# Minibinder design against a *Pseudanabaena* phycobiliprotein lyase

The target is a phycobiliprotein lyase from an unclassified *Pseudanabaena*.

Target sequence: MTSSSPVVQRSLLSLVQDFFQLSEGKWRSQRRYYTLKDGETQEVVSFLTVQFLAQGSAELIHLADLHELEDATIFTCGTLATWESNYIGPSPKQTTGSTVFGVCGAQLYRDRGFSTSKPVIAQFSMRDPKTMCLRTEYSGNLFEEELTLPIATQTSLRWVG

Starting binder: RRIRIVARRPSSRLVVLRRLPDGSLEPVAVERSADGRSVTVDVDDDGDYIVVEQDQYFPFFPD

In silico complex, binder last:
């Protein structure tokens, strides 16, 4: 007997598309850095613009070129984040930057790594529509990251500027 | 040696970085607690380590 009443499990593509679409907009991020040795604290406030990238966008074509791929349509969607970061403290400064992610199956291609300017590929999975889990190898070590979008309540940290 | 670092804010996510001699930063593997509020990490006494507390809602490091 074959049952046709499956537990509805959304496809990986559908989940990651929702994740990147939900992340679209303007965001404010606050980070604190401190050293273990002397406890020095640095605060950074960043303002970000996040854009959903459809298949065939110019940004995904460029990402394919960076990864030496001839067919950029392997990226079914992606995201572009651009930011302005304000370092607060005795030596205040402002920086800007951007990054592009492209989705191919269960892989997330990026134009640069966390600590490098080289293109990188991570494996990803979706725990739920607002939680992306990344697994990346750095220098032979496996690192796991979990990215969680905020709950859409009055506690959202969205920035409208 | 092995240390445990607890988030200072309830909504914070912890990342641990090691500063390399050339000034670049490298992520350090951590063991995350079940409640997500702390990490356990092996550190060298000579090492230069940075702890980053960030909001969990934002999916990317804007560096």
């Amino acid at each position: 007997m074959t049952s046709s009443s499956p537990v509805v499990q959304r496809s990986l593509l559908s989940l990651v598309q929702d994740f990147f679409q939900l992340s679209e907009g303007k965001w404010r991020s606050q980070r604190r850095y401190y050293t273990l040795k002397d406890g020095e604290t640095q605060e950074v406030v960043s303002f970000l613009t996040v854009q959903f990238l459809a298949q065939g966008s110019a940004e995904l074509i460029h990402l394919a070129d960076l990864h030496e791929l001839e067919d950029a349509t392997i990226f079914t969607c992606g995201t572009l984040a651009t930011w302005e970061s304000n370092y607060i403290g005795p030596s205040p400064k402002q920086t800007t930057g951007s990054t592009v992610f492209g989705v191919c199956g269960a892989q997330l291609y990026r134009d640069r790594g966390f600590s490098t300017s080289k293109p990188v590929i991570a494996q990803f999975s979706m725990r739920d529509p607002k939680t992306m889990c990344l697994r990346t190898e750095y220098s032979g070590n496996l690192f796991e990251e979990e990215l969680t979008l905020p709950i859409a309540t009055q506690t959202s940290l969205r920035w409208v500027g | 040696r092995r240390i445990r670092i607890v988030a200072r804010r309830p909504s914070s996510r912890l990342v641990v970085l090691r500063r390399l001699p050339d000034g670049s930063l490298e992520p350090v593997a951590v063991e995350r607690s079940a409640d997500g509020r702390s990490v356990t990490v092996d550190v060298d006494d000579d090492g230069d380590y940075i702890v980053v507390e960030q909001d969990q809602y934002f999916p990317f490091f804007p560096d």

All structures and binding effects here are computed predictions, not measurements.

## 1. R9S, R13S, I50V, E53V

Predicted binding is essentially unchanged, so the starting design remains the incumbent. Ser9 removes a positive charge near target Arg32, while Ser13 gives up contacts with target Glu145 and Glu146; these effects may cancel. Val50 still meets target Tyr33, and Val53 keeps the backbone hydrogen bond to target Arg32.

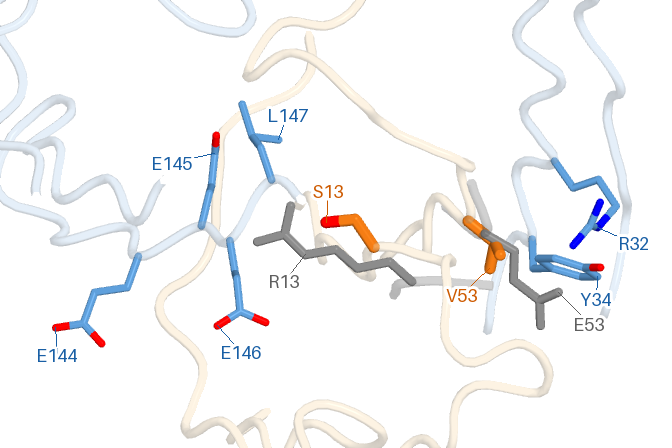
E53V and R13S near target Arg32, Tyr34, Glu145 and Glu146, with old side chains gray, new ones orange and target residues blue. Each close-up shows one of several predicted models, with close polar atoms joined by dashes; the text follows the consensus of the predictions, so the two can differ.

## 2. R8H, R13V, P62D

The calculation has no clear preference, and the incumbent stays. In a shifted pose, His8 hydrogen-bonds to target Arg32, but Val13 loses the target's glutamates. Asp62 only grazes the site where proline lay against target Arg31, Leu48 and Trp83.

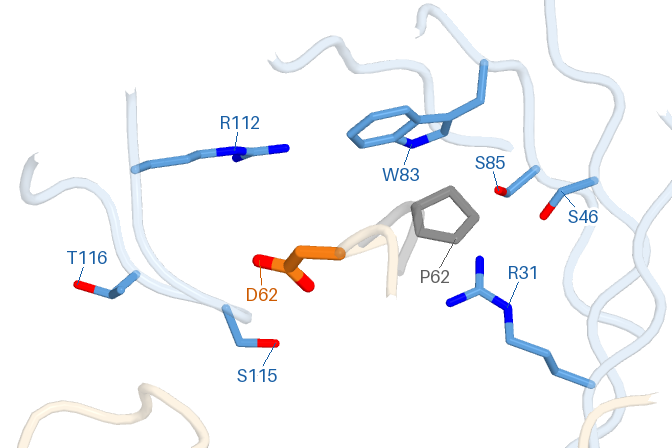
P62D beside target Arg31, Trp83 and Arg112.

## 3. E26K, R32H, F58L

The predicted effect is neutral, and nothing is retained. Binder positions 26 and 32 make little contact before or after. Leu58 preserves phenylalanine's packing on target Leu48 while exchanging Val50 for Ser29, suggesting that a ring is dispensable here.

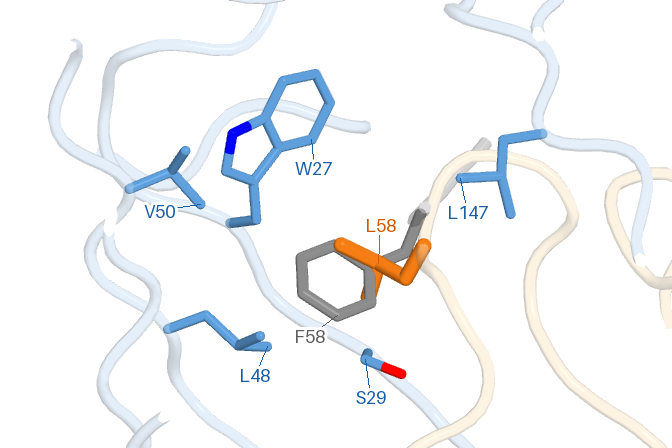
F58L with target Ser29, Leu48 and Val50.

## 4. R9W, Y49M, P62F

This candidate far outperforms the incumbent in silico and replaces it. Trp9 exchanges a likely repulsion from target Arg32 for packing against Arg32, Tyr34 and Thr41. Phe62 occupies proline's largely hydrophobic site by target Leu48 and Trp83, and also reaches Ser46. Met49 keeps tyrosine's contacts with target Leu36. The new rings plausibly bury more surface, although neither is tested alone.

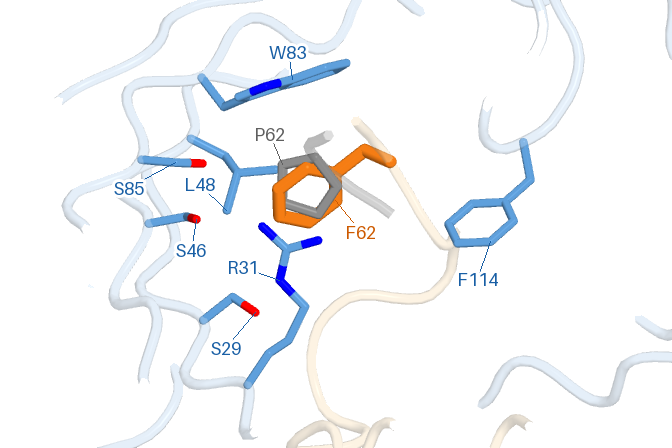
P62F among target Arg31, Ser46, Leu48 and Trp83.

## 5. I3V, W9G, Y57N, D63F

Predicted binding is about level, leaving the incumbent in place. Val3 loses target Leu36, Gly9 loses tryptophan's packing, and Asn57 leaves target Pro150 and Leu157. As the pose shifts, Phe63 trades a salt bridge with target Arg31 for extensive packing that includes Phe101, Leu108 and Val120, perhaps offsetting the losses.

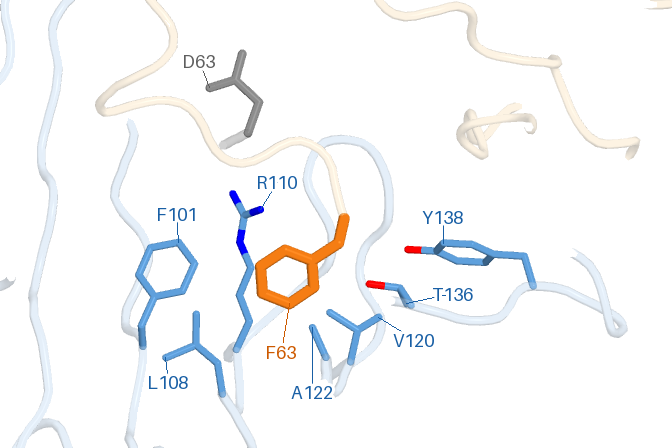
D63F near target Phe101, Leu108 and Val120, with the old binder laid onto the new pose.

## 6. P27Y, E53P, D55K

The calculation strongly disfavors this candidate, which has no reliable pose. In the incumbent, Pro27 rests on target Phe114, Tyr138 and Phe143, while Glu53 and Asp55 pair through their backbones with target Arg32 and Gln30. Proline lacks an amide hydrogen and could interrupt that pairing.

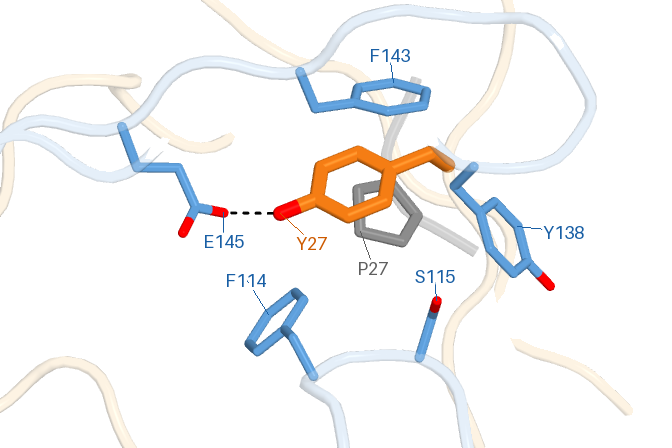
P27Y beside target Phe114, Tyr138 and Phe143.

## 7. Y57F, F58D, F61P

Predicted binding is stronger, and all three mutations are carried forward. The pose shifts, and Phe57 lies against target Ser23, Trp27 and Leu149, whereas tyrosine touched Pro150 and Leu157. Asp58 replaces hydrophobic packing with a hydrogen bond to target Ser29 and a salt bridge to Arg31, a partner that binder Asp63 relinquishes. Pro61 packs on target Trp83, Arg112 and Phe114, where phenylalanine had scarcely any contact. The gain may reflect a better fit of the whole tail.

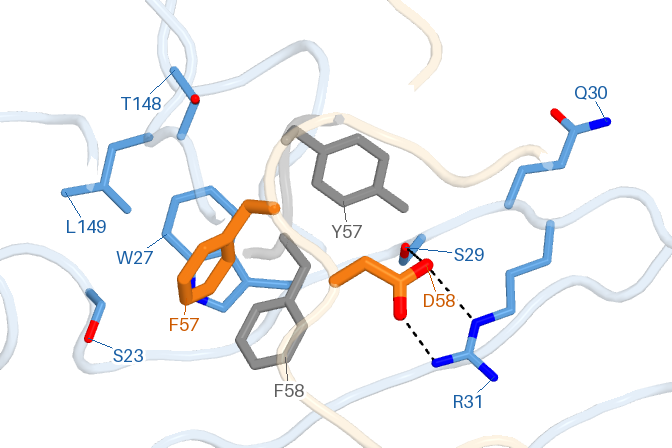
Y57F and F58D with target Ser23, Trp27, Ser29 and Arg31.

## 8. V6T, S12Q, M49V, F60L

The predicted effect is positive, making this the new incumbent. Gln12 reaches where serine does not, hydrogen-bonding to target Arg32 and the Gln30 backbone. Leu60 retains phenylalanine's packing on target Leu48 and Trp83, though not on Arg31 or Ser46. Val49 preserves the Leu36 contacts, and Thr6 remains peripheral. The added hydrogen bonds are a plausible, unisolated explanation.

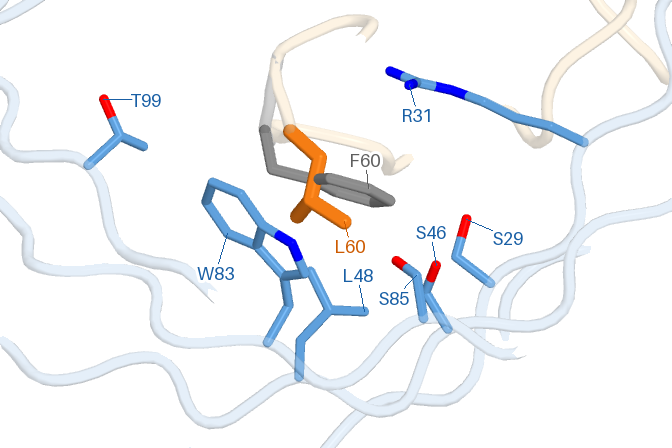
F60L near target Arg31, Leu48 and Trp83.

## 9. Q54R, D55L, F57K

Predicted binding is much weaker, so the incumbent stands. Arg54 gains a salt bridge with target Glu145 but puts like charge beside Arg31, glutamine's former hydrogen-bond partner. Leu55 drops a hydrogen bond to the target's Gln30 backbone. Lys57 abandons the hydrophobic patch around target Trp27 and Leu149, and the pose shifts.

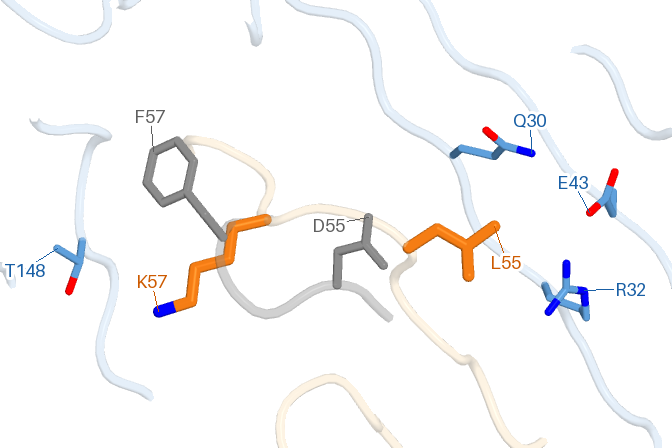
D55L and F57K near target Gln30, Arg32 and Thr148, with the old binder laid onto the new pose.

## 10. R8H, V49T, V51W

This candidate underperforms badly in silico and is discarded. His8 loses arginine's hydrogen bond to the target's Gly39 backbone. Thr49 keeps valine's contacts, but Trp51 no longer packs on target Leu36. Its bulk may drive the accompanying shift, in which binder Trp9 leaves target Tyr34 and Thr41.

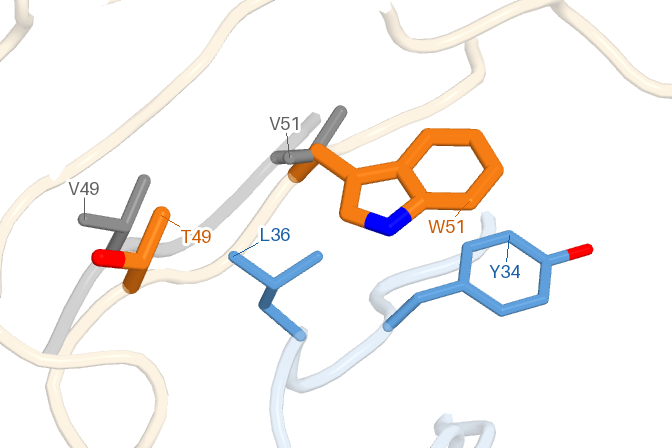
V51W and V49T against target Tyr34 and Leu36.

## 11. E53F, D55S, L60I

The predicted effect is strongly negative, and the incumbent remains. Phe53 adds packing on target Arg32, while binder Trp9 loses Arg32 and Tyr34, so the rings may compete. Ser55 forfeits aspartate's hydrogen bonds to target Gln30. Ile60 keeps leucine's contacts and seems a less likely cause.

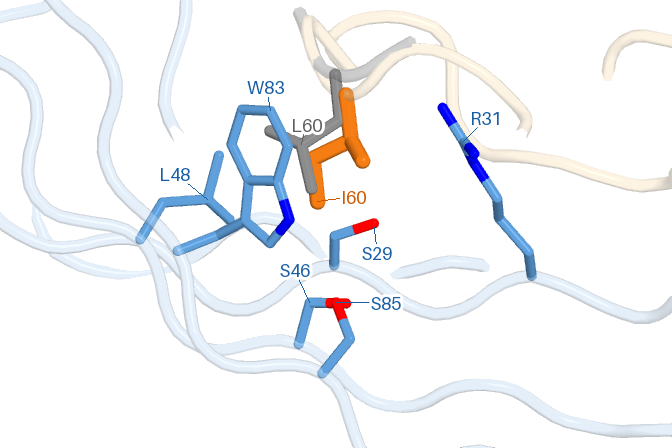
L60I beside target Arg31, Leu48 and Trp83.

## 12. I5V, V15D, F62W

The incumbent is heavily favored by the calculation. The shorter Val5 hardly reaches target Leu36. Asp15 loses valine's packing on target Phe114 and Phe143, an aromatic surface ill suited to charge. Trp62 has no stable contact, whereas phenylalanine packed on target Tyr33 and Phe114 and paired with the latter's backbone.

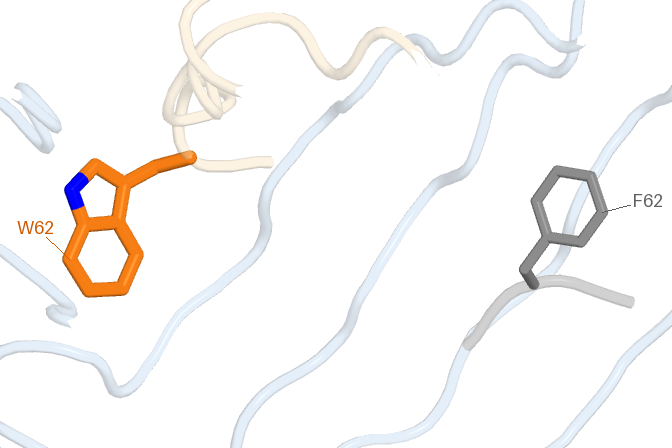
F62W, with the old binder laid onto the new pose and no target residue near enough to draw.

## 13. V52T, Q56M, P61E

Predicted binding is far weaker, with no dependable pose, and the mutations are dropped. Thr52 introduces a hydroxyl where valine meets target Arg31 and Tyr33. Glu61 replaces a rigid ring against target Trp83 and Phe114 with a flexible acid. Either could be costly, while the backbone bond from position 56 to target Thr148 should in principle tolerate methionine.

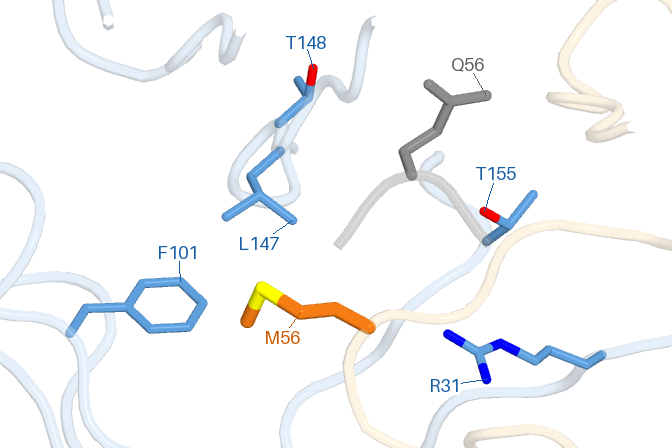
Q56M near target Leu147 and Thr148, with the variant laid onto the earlier pose.

## 14. R8Q, L17R, V51I

Again the candidate underperforms severely in silico, and its placement is uncertain. Arg17 puts charge where leucine covers target Phe114, a plausible liability. Gln8 shortens a side chain that reached target Gly39, and Ile51 adds bulk at target Tyr34 and Leu36.

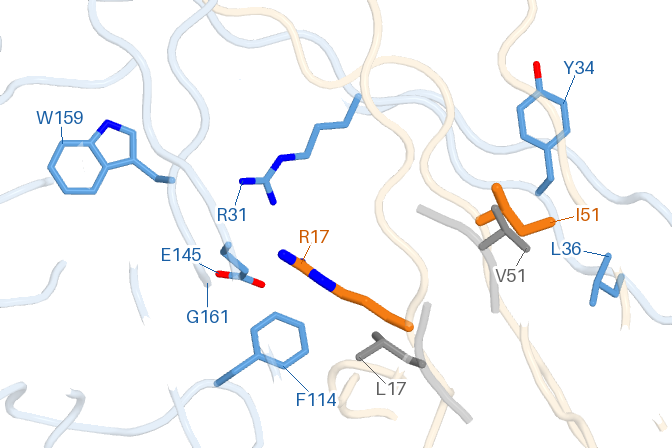
V51I and L17R with target Tyr34, Leu36 and Phe114.

## 15. W9L, R32K, V51A, Q54I

The calculation strongly disfavors this set. Leu9 loses all of tryptophan's packing, and Ala51 no longer reaches target Leu36. Ile54 touches target Arg31 and Phe114 but cannot reproduce glutamine's side-chain hydrogen bond. Binder Lys32 stays peripheral, while Gln12 loses its hydrogen bonds. The losses probably accumulate.

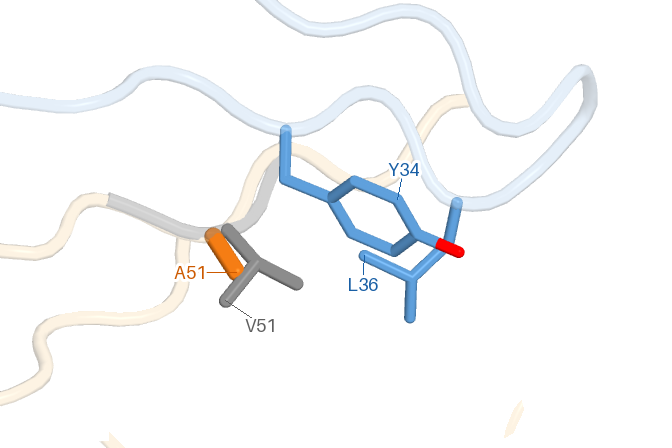
V51A opposite target Tyr34 and Leu36.

## 16. S11T, R32S, E53R

The predicted effect is sharply negative, and no credible pose emerges. Binder positions 11 and 32 contribute little contact in the incumbent. Arg53 reverses a charge opposite target Arg32, making repulsion a reasonable suspect.

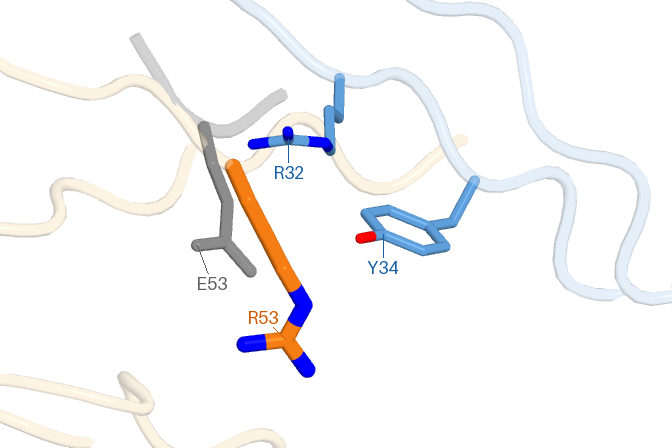
E53R beside target Arg32 and Tyr34.

## 17. L17Y, P27L, V52D

Predicted binding is much weaker, without a trustworthy pose, and the incumbent is kept. Asp52 brings charge to valine's packing site on target Tyr33 and Arg31, and aspartate suits strands poorly. Tyr17 and Leu27 enlarge residues lying against target Phe114 and Phe143, respectively, and may crowd them.

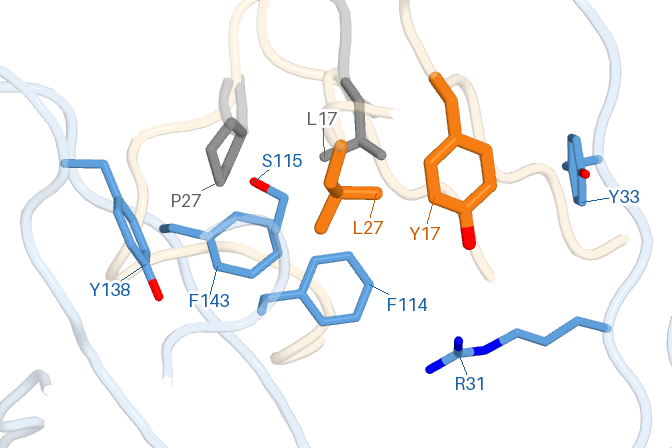
L17Y and P27L near target Phe114, Tyr138 and Phe143, with the variant laid onto the earlier pose.

## The resulting design

Candidate 8 is the best overall, combining mutations from candidates 4, 7 and 8. It far outperforms the starting binder in silico, with a confidently predicted interface.

Final sequence: RRIRITARWPSQRLVVLRRLPDGSLEPVAVERSADGRSVTVDVDDDGDVIVVEQDQFDPLPFD

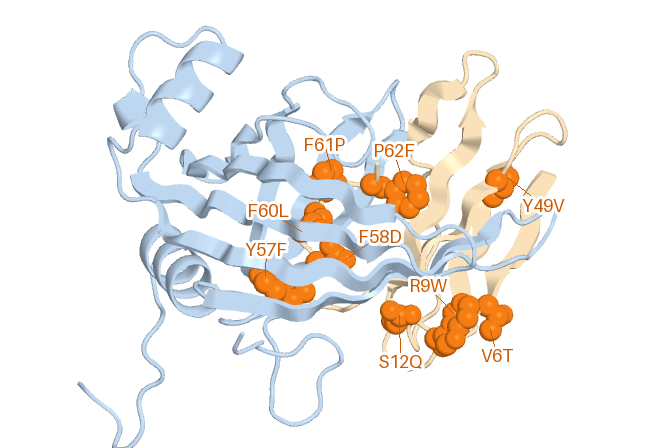
The final complex, with the target pale blue, the binder pale orange and side chains that differ from the start as orange spheres.

## What the target wants from a binder

Because mutations arrive in groups, individual preferences remain inferences. The predictions favor backbone pairing of binder positions 49, 51, 53 and 55 with target Leu36, Tyr34, Arg32 and Gln30, supported by valines at 51 and 52. Beside this strand, they favor Trp9 over target Arg32 and Tyr34, and compact nonpolar residues at 15, 17 and 27 against the target's Phe114, Tyr138 and Phe143 surface.

In the binder's tail, they favor Phe57 by target Trp27, Leu60 and Pro61 by Trp83, and Phe62 by Tyr33 and Phe114. The target's arginines are best matched by acids or neutral hydrogen-bond partners: Asp58 and Gln54 for Arg31, Gln12 for Arg32, and Asp63 for Arg112.

The predictions discourage positive charge at 53 or 54, proline at 53, charge at 15, 17, 52, 57 or 61, resizing Val51, and replacing Asp55.